The target is a phage head-tail connector protein from Bacillaceae.

Target sequence: MEVQQVKDILTIKNDKHDVYLTAVLPLFEEKIKKRANNRFLNKDGTEELPVDLQHTLAKWIEWDMNTKAGLESRRMGDVSYNYDNEMPDFVKRDIAPHRKLRFV

Starting binder: SKEYKKLEKEADDLFNELLKNPSAKNVKRVYDKIQEIMLKIYFVLKDPKELDEAFDRIFKGFNKGYKVYLKAKASQ

Predicted structure:
Amino acid sequence: MEVQQVKDILTIKNDKHDVYLTAVLPLFEEKIKKRANNRFLNKDGTEELPVDLQHTLAKWIEWDMNTKAGLESRRMGDVSYNYDNEMPDFVKRDIAPHRKLRFV
Amino acid sequence: SKEYKKLEKEADDLFNELLKNPSAKNVKRVYDKIQEIMLKIYFVLKDPKELDEAFDRIFKGFNKGYKVYLKAKASQ
């Protein structure tokens, strides 16, 4: 999935987030494929997320951008939040019907 | 829910069948049927945490039988 596809789904019309999107998009896509135990292979051997997971990936990126902005705002107090790259529950739920059993 | 409990029992019965007869044919049959049950569970369990826990239990149950199959194959 490409940065421009994410920008189209999220209606991002500028380049302000391009460095961030370039960095996180391949990481989040790989996490989806690994959690699903599914490479989503086309007949030609290329990997392509189904359309519902393409939208989920874009929504995950949007959530991550908003969460990081919220984390910075909350750090003004005494409370520290550990926001790692953990997959949100709505992403896990959307992956569920695509999951394949792992043999090992 | 009653529907989830039925699906959980159906999965457990399949895992027990695999433990009793851990053949390559049975591994494939149980794998395919468990994939169908996982999809049905997805439609029954709406809470993401409950769904994740249910799938983890299913993965553990299948892998227990699969490990028995691997040991039996290695002994041949």

All structures and binding outcomes described here came from computational prediction, not from measurement.

The first mutant changed the binder's isoleucine 34 to alanine and was predicted to bind more tightly. In the second helix, Ile34 had rested against the target's Leu101, which alanine only grazed, and the binder's Met38 lost touch with the target's Arg99. Lost contacts do not explain a gain, though a smaller side chain may have eased crowding. This mutant became the template, the best design so far and the basis for further edits.

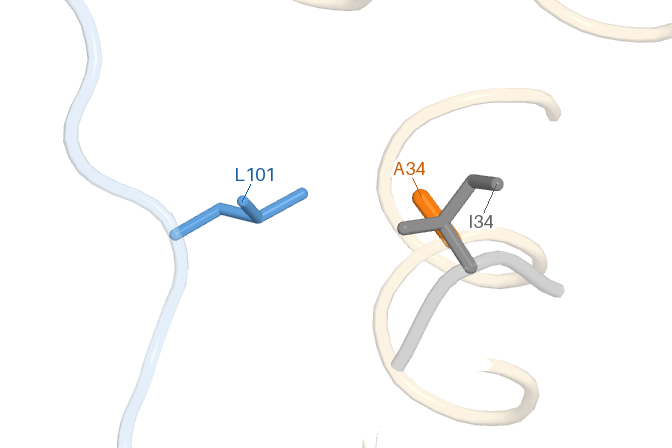
Isoleucine 34 to alanine beside Leu101, with the old side chain in gray, the new one in orange and the target in blue. Here and below, any dashes link polar atoms that lie close in one sampled model; the text goes by what most predictions agree on, which may be fewer bonds.

Changing aspartate 52 to phenylalanine, in the third helix, had a strongly negative predicted effect. Asp52 had formed salt bridges with the target's Arg35 and Arg99, whereas the mutant could not be placed on the target with confidence. A bulky, nonpolar ring probably suited this charged spot poorly.

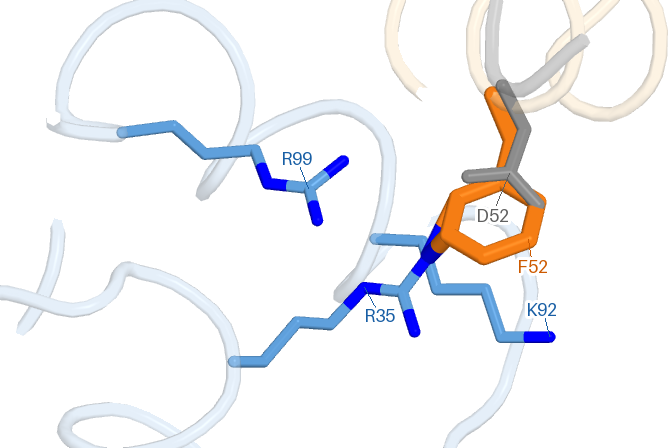
Aspartate 52 to phenylalanine, with the target's Arg35, Lys92 and Arg99.

With leucine 39 changed to glutamine, the design came out far behind in the prediction. Leu39, in the second helix, had lain against the target's Pro97, and no reliable complex emerged after the edit. A proline ring offers a nonpolar surface, likely a poor partner for a polar amide.

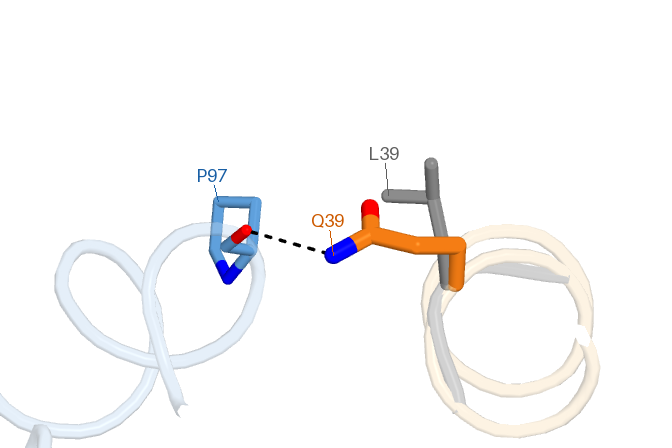
Leucine 39 to glutamine, with the target's Pro97.

The edit of tyrosine 31 to leucine was predicted to destabilize the complex severely. From the second helix, Tyr31 had hydrogen-bonded to the backbone of the target's Leu101 and packed against Leu101 and Phe103. Leucine has neither the ring nor the hydroxyl, and the mutant's binding position was uncertain.

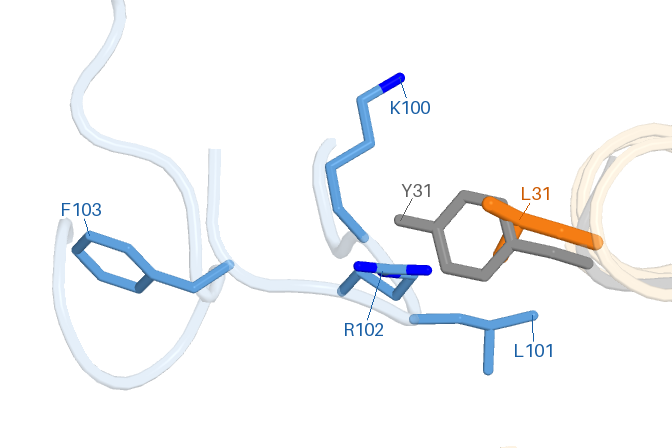
Tyrosine 31 to leucine, with the target's Lys100, Leu101, Arg102 and Phe103.

Changing tyrosine 31 to arginine gave a mutant that underperformed in silico. Arginine kept both the hydrogen bond and the packing, but other contacts disappeared: the binder's Gln35 stopped packing on the target's Leu101, Leu39 left Pro97, and Asn63 lost its hydrogen bond to the Arg102 backbone. The longer, flexible side chain may have seated the target differently.

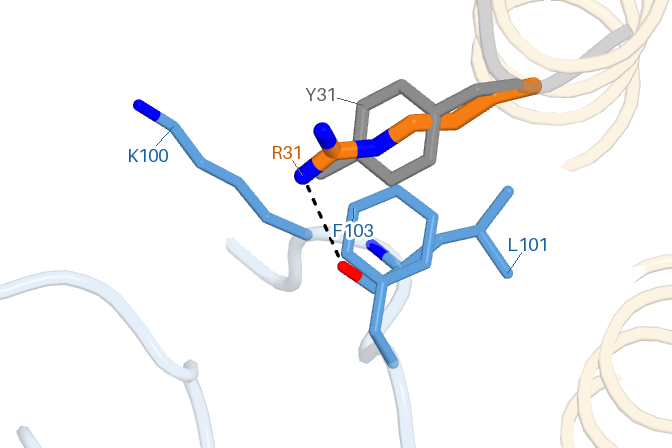
Tyrosine 31 to arginine, with the target's Lys100, Leu101 and Phe103.

The mutant with tyrosine 31 changed to serine was predicted to bind far more weakly, and it had no dependable placement. Serine retains a hydroxyl but is presumably too short to reach the target's Leu101 backbone or cover Phe103.

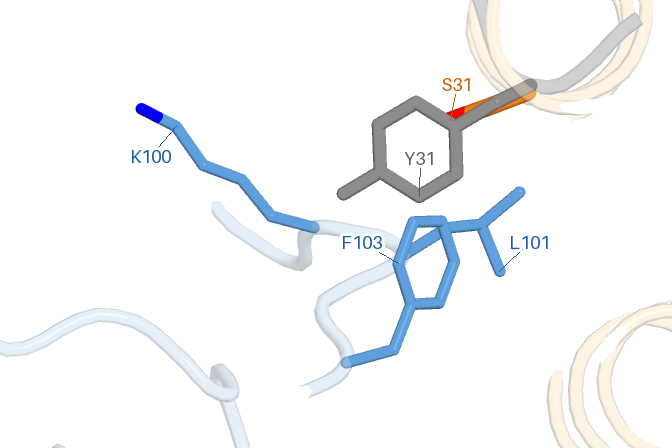
Tyrosine 31 to serine, with the target's Lys100, Leu101 and Phe103.

For alanine 34 to lysine, the predicted effect was strongly negative. Alanine had only brushed the target's Leu101, and lysine left the prediction without a credible binding arrangement. A long, charged side chain probably fitted badly beside that leucine, consistent with the earlier preference for something small. The template kept Ala34.

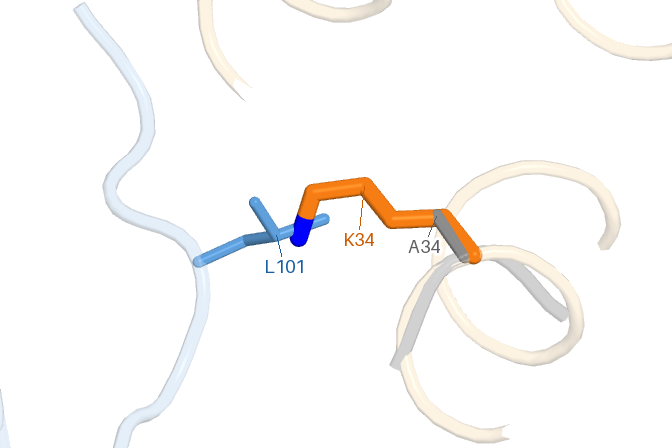
Alanine 34 to lysine, laid onto the earlier design's pose, with the target's Leu101.

Changing lysine 67 to methionine, in the third helix, was predicted to stabilize the complex. Both side chains lay against the target's last residue, Val104, and the binder's Asn63 now also packed against Phe103. Methionine has a similar reach without the charge, which plausibly suited this hydrophobic tip. The edit joined the template.

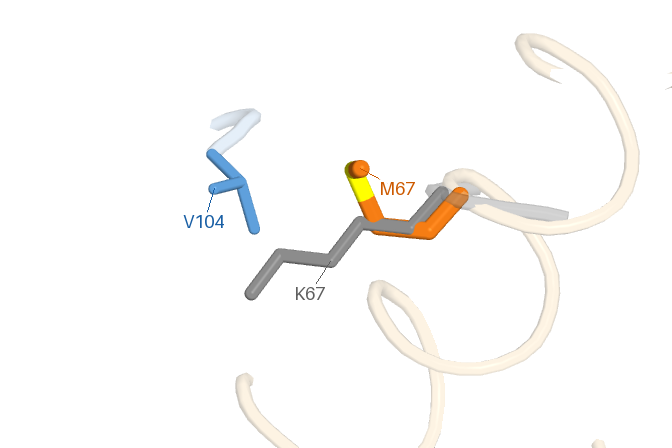
Lysine 67 to methionine, with the target's Val104.

The edit of tyrosine 31 to tryptophan came out far behind in the prediction. Tryptophan preserved the hydrogen bond to the target's Leu101 and the packing on Leu101 and Phe103, while the binder's Asn63 lost contact with Phe103. That small difference hardly explains so large a drop, though the bigger ring may have strained the fit.

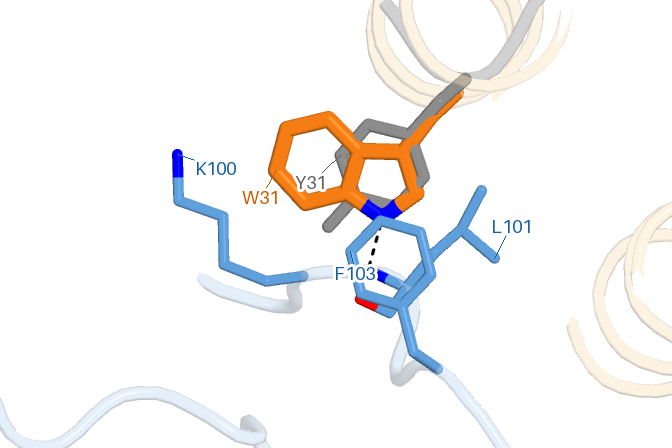
Tyrosine 31 to tryptophan, with the target's Lys100, Leu101 and Phe103.

With tyrosine 31 changed to isoleucine, the binder was predicted to bind more weakly. Isoleucine gave up tyrosine's contacts and leaned on the target's Arg102 instead. The binder's Phe62 moved from Phe103 to Arg102, Phe59 moved from Arg102 to Arg99, Met38 regained Arg99, and Asn63 lost its hydrogen bond to Arg102. The target's tail seemed to have shifted, suggesting that tyrosine's particular shape helped position it. Tyr31 stayed.

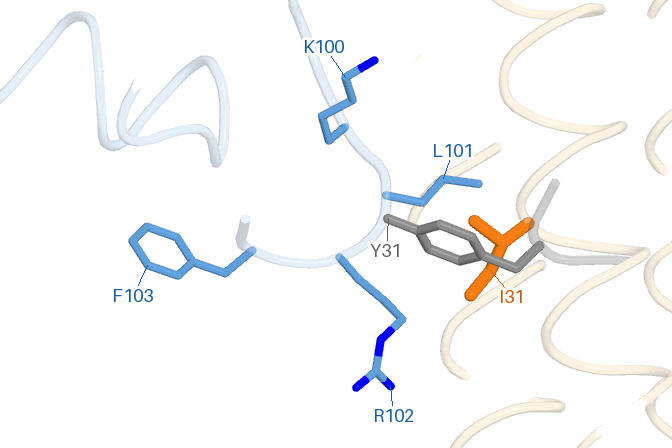
Tyrosine 31 to isoleucine, with the target's Lys100, Leu101, Arg102 and Phe103.

The mutant carrying proline 48 to threonine outperformed the template in silico. Near the start of the third helix, Pro48 had touched the target's Asp89 and Arg93; threonine kept Asp89 and exchanged Arg93 for Lys92. A small polar residue may suit this charged surface better, although no new hydrogen bond appeared to support that idea. Thr48 was carried forward.

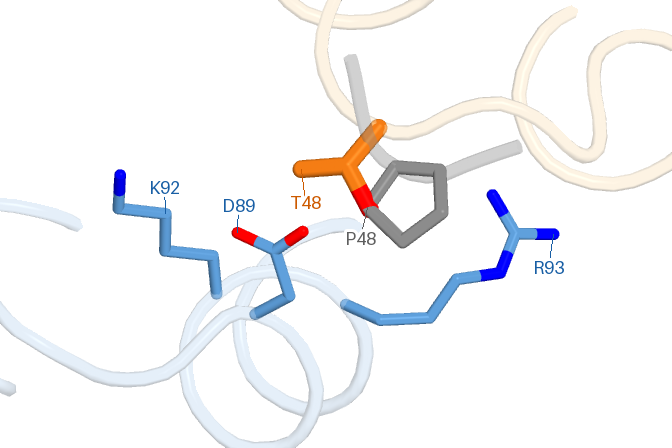
Proline 48 to threonine, with the target's Asp89, Lys92 and Arg93.

Changing phenylalanine 59 to aspartate had a positive predicted effect. In the template's third helix, Phe59 had packed against the target's Arg102 and Val104. Aspartate still touched Arg102, hydrogen-bonded to its backbone and formed a salt bridge with Arg99. The binder's Asp56 replaced Asp52 as another partner of Arg99, Met38 packed on that arginine again, and Gln35 stopped packing on Leu101. Negative charge probably complemented this basic stretch better than a ring had, and the mutant became the template.

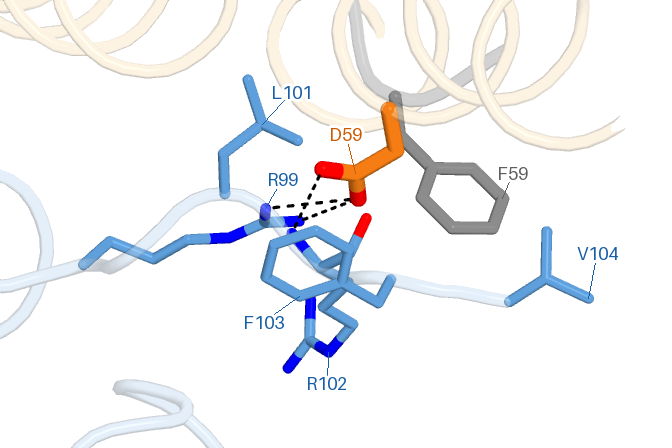
Phenylalanine 59 to aspartate, with the target's Arg99, Leu101, Arg102, Phe103 and Val104.

The edit of leucine 51 to glutamate was predicted to destabilize the complex greatly. Leu51, in the third helix, had only skimmed the target's Arg93 and Ala96. Glutamate formed a salt bridge with Arg93, and the binder's Asp52 recovered its bridge to Arg99. However, the binder's Met38 came away from Arg99 and Leu101, and Phe55 slid from Ala96 toward Lys100 and Leu101. The new charge pairs apparently could not pay for the disturbed packing.

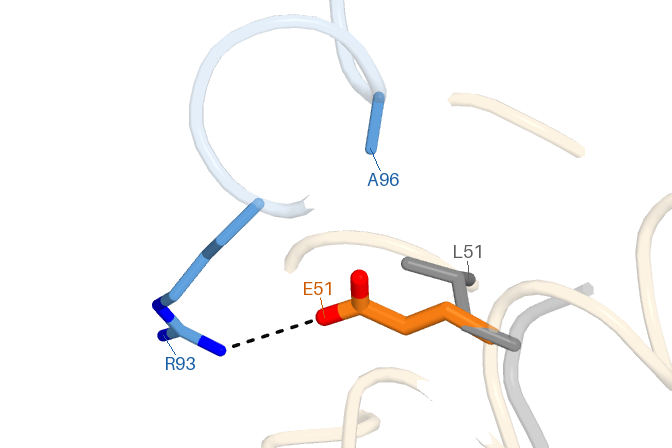
Leucine 51 to glutamate, with the target's Arg93 and Ala96.

Changing aspartate 52 to serine left predicted binding about the same. A hydrogen bond replaced the salt bridge to the target's Arg35. Taken with the phenylalanine result, this suggested that a small polar group was enough here, at least once Asp56 and Asp59 engaged Arg99. The template kept Asp52.

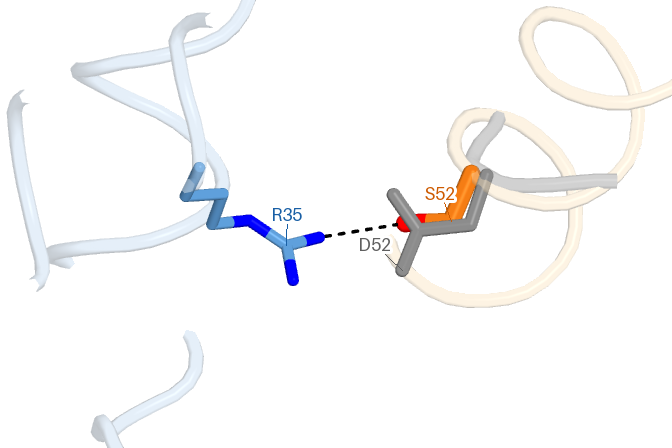
Aspartate 52 to serine, with the target's Arg35.

The mutant with leucine 39 changed to isoleucine came out roughly level in the prediction and was not adopted. Isoleucine met the target's Pro97 more lightly than leucine had. Given the glutamine result, nonpolar character seemed to matter more than exact shape.

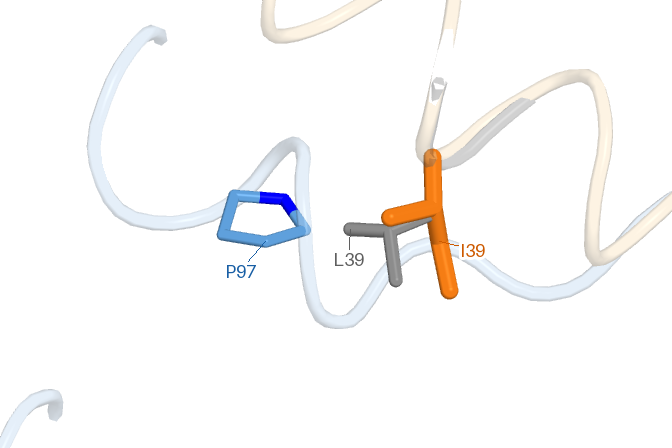
Leucine 39 to isoleucine, with the target's Pro97.

For leucine 45 to valine, the predicted effect was neutral, and Leu45 remained. This residue, in the loop between the second and third helices, hydrogen-bonded to the target's Arg93 through its own backbone. Valine did likewise, so the side chain probably contributed little.

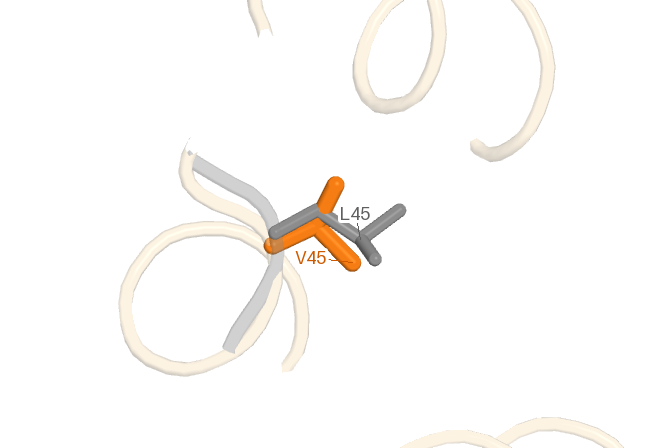
Leucine 45 to valine, with no target residue near enough to be drawn.

Changing aspartate 59 to glutamate produced a mutant that underperformed in silico. Glutamate kept the hydrogen bond to the target's Arg102 backbone and added packing on Leu101, as did the binder's Gln35, but its salt bridge went to Arg102 instead of Arg99. The shorter aspartate apparently placed the same charge more usefully.

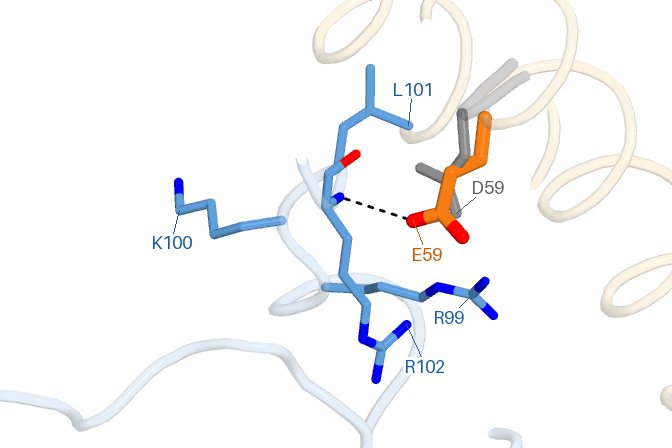
Aspartate 59 to glutamate, with the target's Arg99, Lys100, Leu101 and Arg102.

The best design overall combined isoleucine 34 to alanine, proline 48 to threonine, phenylalanine 59 to aspartate and lysine 67 to methionine. It was predicted to bind far more tightly than the starting binder, with a confidently modelled interface.

Final binder: SKEYKKLEKEADDLFNELLKNPSAKNVKRVYDKAQEIMLKIYFVLKDTKELDEAFDRIDKGFNKGYMVYLKAKASQ

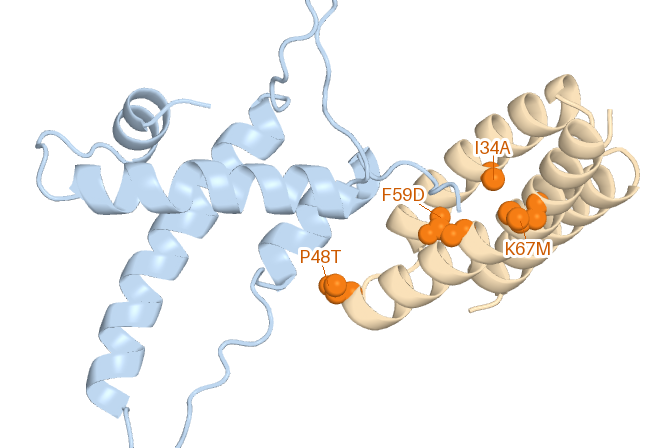
The whole final complex, with the target in pale blue, the binder in pale orange and side chains that differ from the start as orange spheres.

The predictions favored a binder that held the target's tail, from Arg99 to Val104, between its second and third helices. The binder's Tyr31 was preferred over every replacement tried. Met38, Ile58, Phe62 and Tyr66 supplied further packing around the target's Leu101 and Phe103, while Gln35 and Asn63 hydrogen-bonded to the tail's backbone. Tyr42 and Phe55 covered the neighboring target helix around Ala96. These supporting positions were never edited, so their roles rested on modelled contacts alone.

Elsewhere on the binder, the predictions favored a small residue at 34, a nonpolar one at 39 against the target's Pro97, threonine at 48 near Asp89 and Lys92, a small polar or acidic residue at 52 facing Arg35, aspartate at 59 beside Arg99, and methionine at 67 against Val104. They argued against lysine at 34, glutamine at 39, a bulky ring at 52 and a longer acid at 59. Although the site was rich in positive charge, they also disfavored glutamate at 51, where a new salt bridge came with disrupted packing.